Tuning a minibinder against a beta flower protein

The target is a 4-fold beta flower domain-containing protein. Its binding site consists mostly of loops, including a long stretch rich in glycine, arginine and proline, with contributions from nearby strands and a helix near the chain's end.

Target sequence: MELTFYDRNGQPYCYCQDDEHLYTFGGLPIAYIYEESIYSFPGRHLGWFVNGWIYDPNGRALLFTEHANGGPGRPGRGGRPGKAGRGGRPGKGGRAGRPGRPGLTASWSNLTAAEFFNHP

Starting minibinder, 92 residues: DFEYEVAYDDPDGGITYDIKLRIKNNEIILDITVKSKDGGKITEKMEKSAERFAKRFLEDIKEILGYEIVYGSKERLKDSEIKLKIKLKKIQ

The two are predicted to dock like this:
């Protein structure tokens, strides 16, 4: 199933078509989903995907899908851009151990989406 | 080190992209090889499509992954094939 992830301003940021890989609309893979967690491709744990929301490490909401429940109040969703052609599967590094999940809140994250996905 | 390799068909159907992205020592080496699907000459329209694709792809790398472009080049390997090579460095 295809999911589009929207930021707090209702702008589409990335999408997922295979229940696993997150892509920008320009075609760049930026993260993947594993057992309700969001990981970078090198294997860093970034946050959580629960009830249609991506949450940051502090349990604050970052991005929502059309199926989101809970979380902060959602804006209207902006129009989704066309996707670049889809490529092959990115390689994955060794996964870091999963941290304990925080309490999930109805607050928006203090991170931008770019800050969340950036792999320092 | 991390390495990403993928191929795309351009939505307009005349060219393909072979993309190799390698991250090492806070640098990215990005190779985009643009090929005509039928072996014919890459037209001006195809080149413009490739430039739009590359721009979009590079903007995501810059803004999401936090890199800046250090060097970029375009080389025609033959009538049917162009190579774009871009080096990026992590923004501190």

The binder lays its first strand along the target's G85 to P90 stretch and sets its first helix against the target's T24 to L28. All structures and binding effects described here come from computation rather than measurement. Each variant is made from the running best, initially the starting design, and compared with it.

1. What do E3A, Y4F and F57V do together? On the binder's first strand, E3 grazes target G91 and Y4 rests on P29 and P90, while F57, in the binder's helix, covers target G27 and L28. Predicted affinity decreases, and the model cannot place the variant reliably. Losing the large ring at position 57 is a plausible cause, but the three effects cannot be separated.

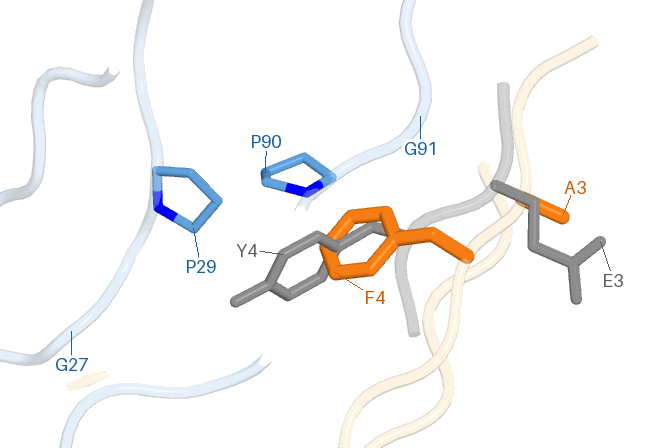
Y4F and E3A are laid onto the earlier pose near target P29, P90 and G91, with old side chains gray, new ones orange and target residues blue. Only one of the repeated predictions is pictured each time, with dashes for its possible hydrogen bonds; some don't hold up in repeat predictions, and the text doesn't count them.

2. How does the binder fare with Y4N and F57L? These replace the ring lying on target P29 and P90 and the ring covering G27 and L28. The pair is predicted to diminish binding. No dependable bound arrangement emerges, which suggests that at least one of these flat surfaces helps seat the binder.

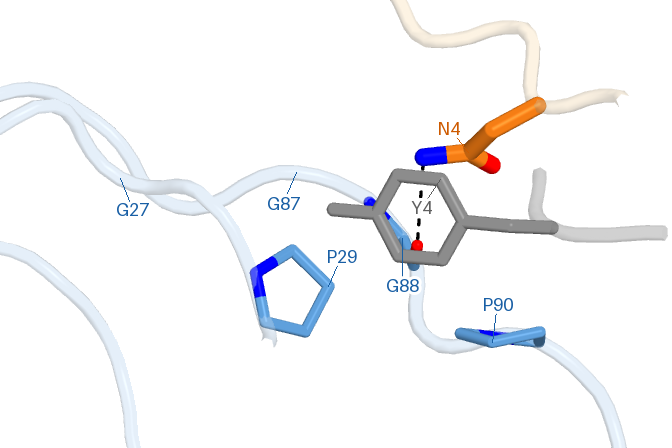
Y4N is shown with target G27, P29, G87, G88 and P90.

3. What follows from A7D, R56Y and F57I? Binder A7 skims target R86 to G88, R56 hydrogen-bonds to the backbone of target F25 and G82, and F57 meets target G27 and L28. This variant scores below the running best. Its contacts are uncertain, but tyrosine probably cannot bridge two loops as arginine does, and the other mutations may add to the cost.

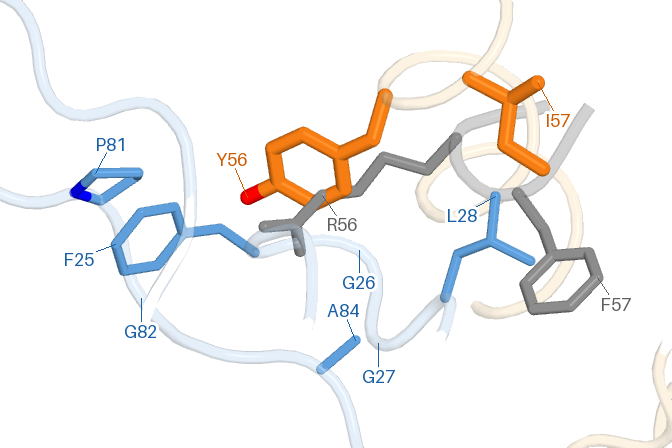
R56Y and F57I appear beside target F25, G27, L28 and G82.

4. What does Y4K do alone, at the position touching target P29 and P90? It is predicted to be deleterious. The model finds no convincing placement. Aromatic rings stack well against proline, and a flexible, charged lysine is likely a poor substitute.

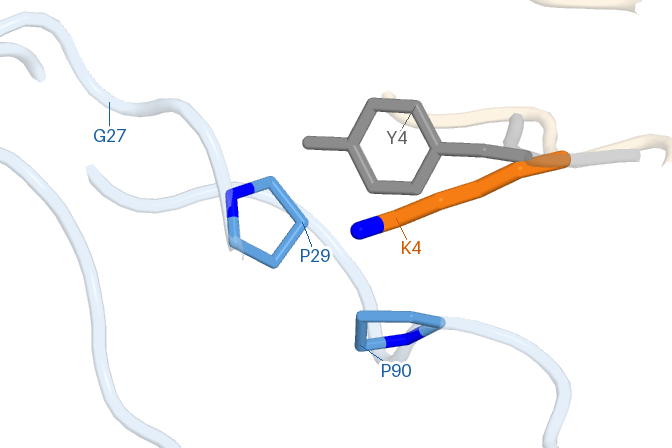
Y4K is laid onto the earlier pose beside target G27, P29 and P90.

5. And what of Y4I, which offers the same two prolines a branched hydrocarbon? By the model, this variant is less likely to bind. Its position on the target is unresolved, but the result suggests that hydrophobicity alone is not enough here and that tyrosine's shape or reach matters.

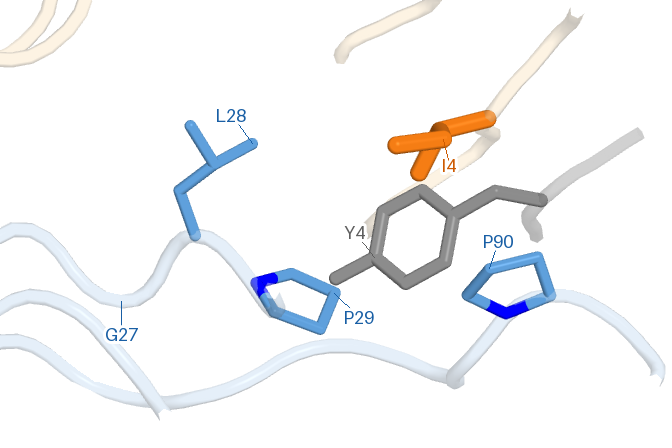
Y4I is drawn with target G27, L28, P29 and P90.

6. What happens with Y8K and I61V? Binder Y8 hydrogen-bonds to the target's G27 backbone and lies along G85 to G87, while I61, in the binder's helix, touches target L28. Predicted affinity falls, and no trustworthy complex results. The shorter valine may leave L28 less well covered, though neither mutation is tested alone.

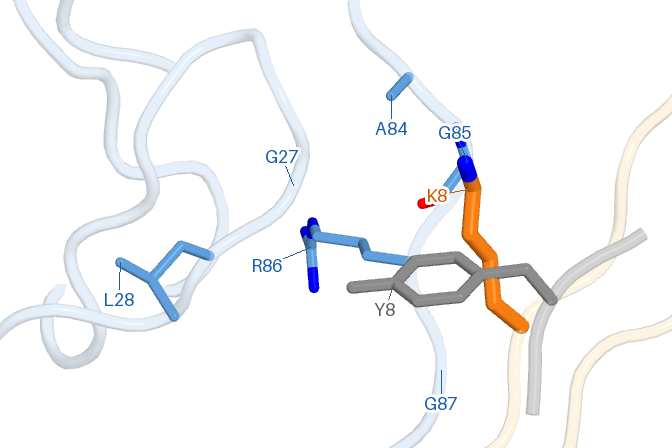
Y8K is shown near target G27 and A84 to G87.

7. How do F2I and E63M affect the design? Binder F2 sits against target F41 and P42, whereas E63, in the helix, only brushes target A114. The variant scores below the running best, with its docking left in doubt. Since F2 makes the more substantial contact, loss of its ring is the likelier explanation.

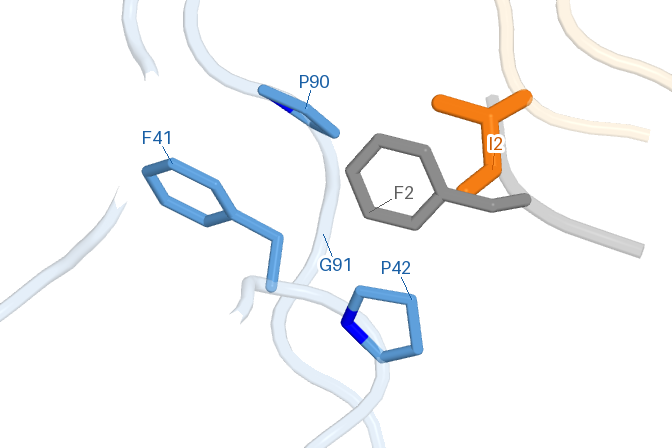
F2I appears with target F41, P42, P90 and G91.

8. What is the effect of E3K, D60S and I64M? Binder E3 hardly reaches target G91, D60 hydrogen-bonds to target T24 and touches L28, and I64 nestles against target Y13 and I30. The combination is predicted to diminish binding. There are no reliable new contacts to inspect; added positive charge near a basic loop, or a more flexible side chain at 64, could be responsible.

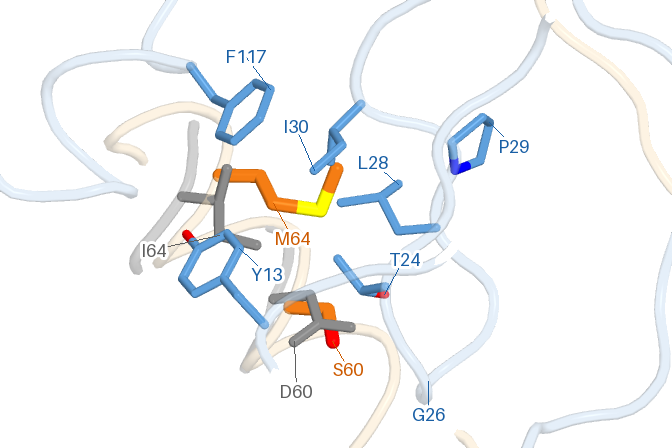
I64M and D60S are laid onto the earlier pose near target Y13, T24, L28 and I30.

9. What comes of A7L and F53V? Both old residues make only glancing contact, A7 from the strand with target R86 to G88, and F53 from the helix with target G26 and A84. Predicted affinity decreases. The model settles on no clear binding mode, and such light contacts do not explain why.

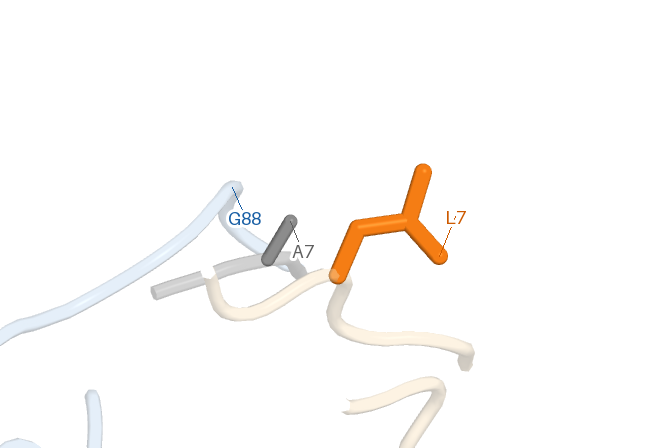
A7L is shown beside target G88.

10. How does the helix respond to D60M and L65H? Binder D60 supplies the hydrogen bond to target T24, and L65 leans on target L28 and H119. The pair is predicted to be deleterious. Although the geometry is uncertain, methionine probably forfeits that bond, and histidine may be too polar beside L28.

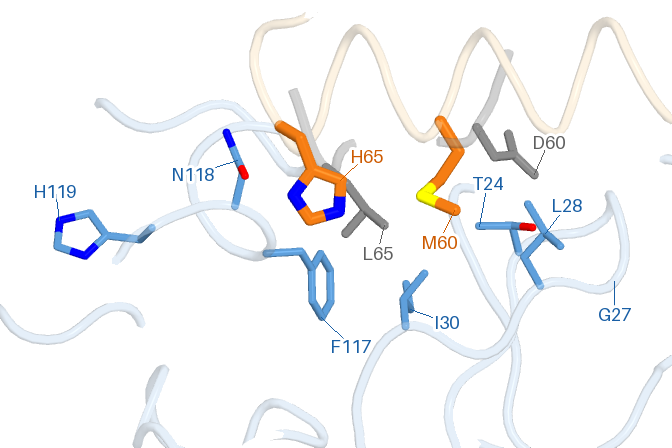
D60M and L65H appear with target T24, L28, N118 and H119.

11. What does L65F alone do at that contact with target L28 and H119? Predicted affinity increases, and this variant becomes the running best. F65 keeps the L28 contact but not the one with H119. Elsewhere, binder F2 gains target K92 and G93, V6 gains target P90, and I64 loses target I30. A larger, fully nonpolar side chain seems to fit the surface around L28 better.

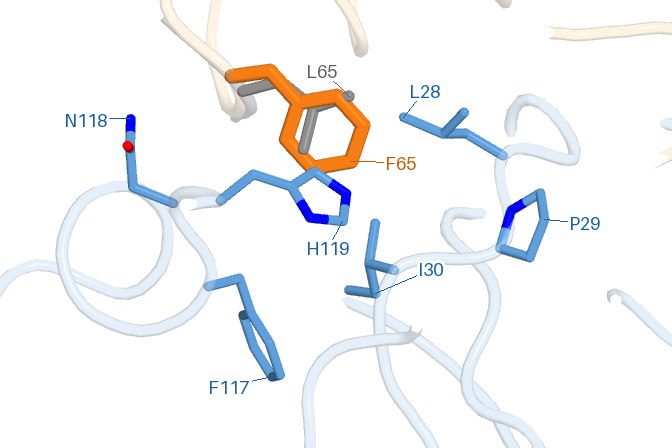
L65F is drawn among target L28, I30, F117 and H119.

12. With F65 in place, what do F57L and I61R do? Binder F57 now spans target G27 to P29, and I61 touches target L28. The variant scores far below the running best and cannot be placed with any certainty. Burying a charge against L28 is probably costly, and losing the F57 ring may compound it.

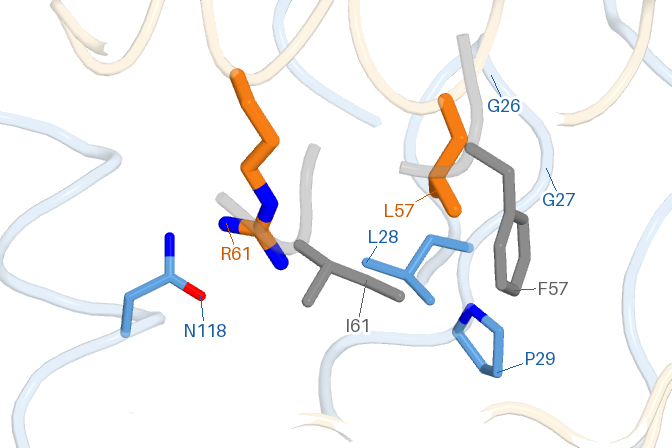
F57L and I61R are shown near target G27, L28 and P29.

13. What results from V6F, Y8K and D60S? Binder V6 lies on target G88 to P90, Y8 hydrogen-bonds to the target's G27 backbone, and D60 bonds to target T24. Together they are predicted to boost binding greatly, and all three are carried forward. F6 additionally reaches target P29, K8 bonds to the backbones of both G27 and G87, and S60 preserves the T24 bond, although binder F2 loses several contacts. Y8K and D60S each appeared earlier in lower-scoring variants, so the new ring between the prolines is a tempting explanation. However, the accompanying mutations and the background differ, and none can be credited alone.

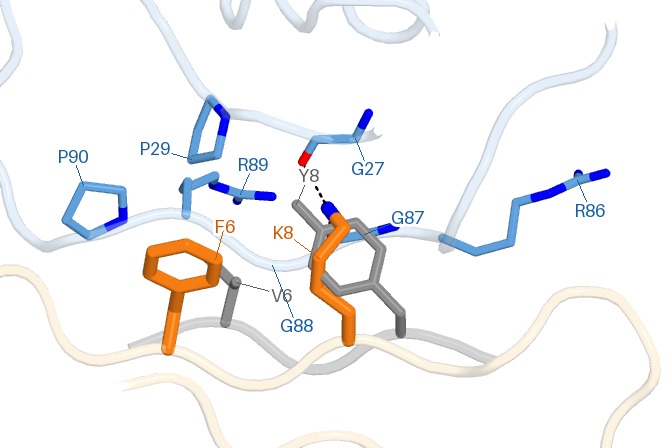
Y8K and V6F appear with target G27, P29 and R86 to P90.

14. How do L21M and I64V change matters? On the binder's second strand, L21 scarcely reaches target L28, while I64 now touches target F117 and N118, with a backbone hydrogen bond to the latter. The pair is predicted to be beneficial and joins the running best. M21 rests against L28, and V64 retains only F117. Binder A7 gains a backbone hydrogen bond with target G88, and F2 regains target F41 and G93. Methionine's reach, or a small resettling allowed by valine, may account for the gain.

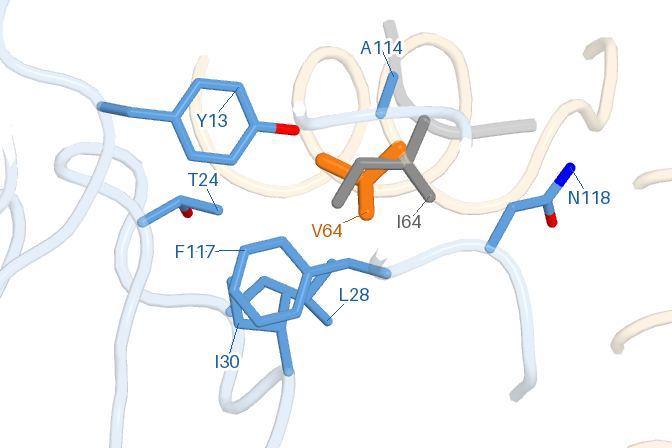
I64V is shown with target Y13, I30, F117 and N118.

15. What does V64Y do where valine meets target F117? Predicted affinity decreases sharply. No credible bound structure is found, perhaps because tyrosine is too bulky to let the helix sit close.

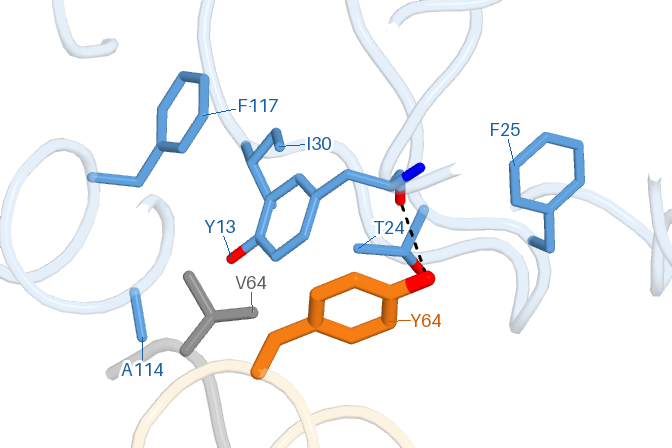
V64Y is drawn near target Y13, T24, I30 and F117.

16. What do Y4F, R56Q and F65Y bring? Binder Y4 touches target F41 and P90, R56 links the target's F25 and G82 backbones, and F65 contacts target L28, I30 and P120. By the model, this variant is far less likely to bind. F4 keeps the same partners, but Q56 loses both hydrogen bonds, and Y65 trades I30 for N118. The broken arginine bridge is a likely cause, though a hydroxyl near the nonpolar patch may also hurt.

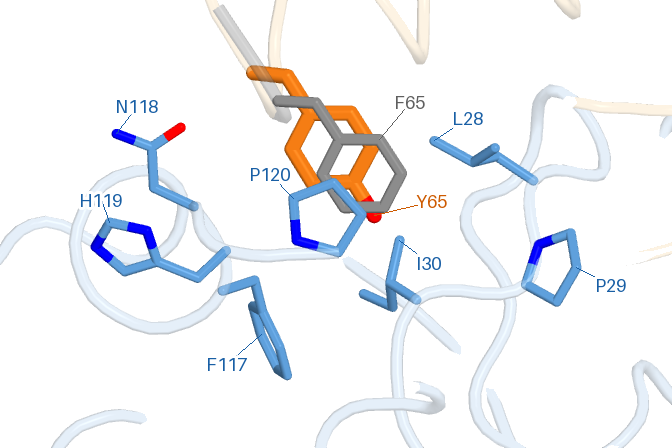
F65Y appears among target L28, I30, N118 and P120.

The best design overall is variant 14, which carries V6F, Y8K, L21M, D60S, I64V and L65F. It scores far above the start, and its interface is modelled with confidence.

Final sequence: DFEYEFAKDDPDGGITYDIKMRIKNNEIILDITVKSKDGGKITEKMEKSAERFAKRFLESIKEVFGYEIVYGSKERLKDSEIKLKIKLKKIQ

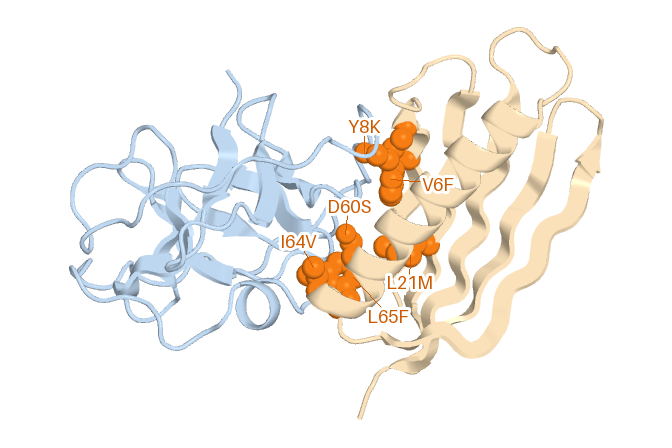
The final complex shows the target in pale blue and the binder in pale orange, with side chains that differ from the start as orange spheres.

Along the binder's first strand, the predictions favor aromatic residues at 2, 4 and 6, facing target F41, P42, P29 and P90. Binder K8 offers hydrogen bonds to exposed backbone, A7 and D9 pair their backbones with target G88 and R86, and D9 also forms a salt bridge with R86.

Around target L28, the predictions favor a nonpolar cluster of binder M21, F57, I61 and F65. Beside it they favor arginine at 56 to bridge two target loops, a small hydrogen-bonding residue at 60 for target T24, and a compact hydrophobic residue at 64 for target F117. They argue most directly against lysine or isoleucine at 4 and tyrosine at 64. The combined mutations also suggest avoiding polar groups at 61 and 65, and keeping both R56 and the rings at 2 and 57.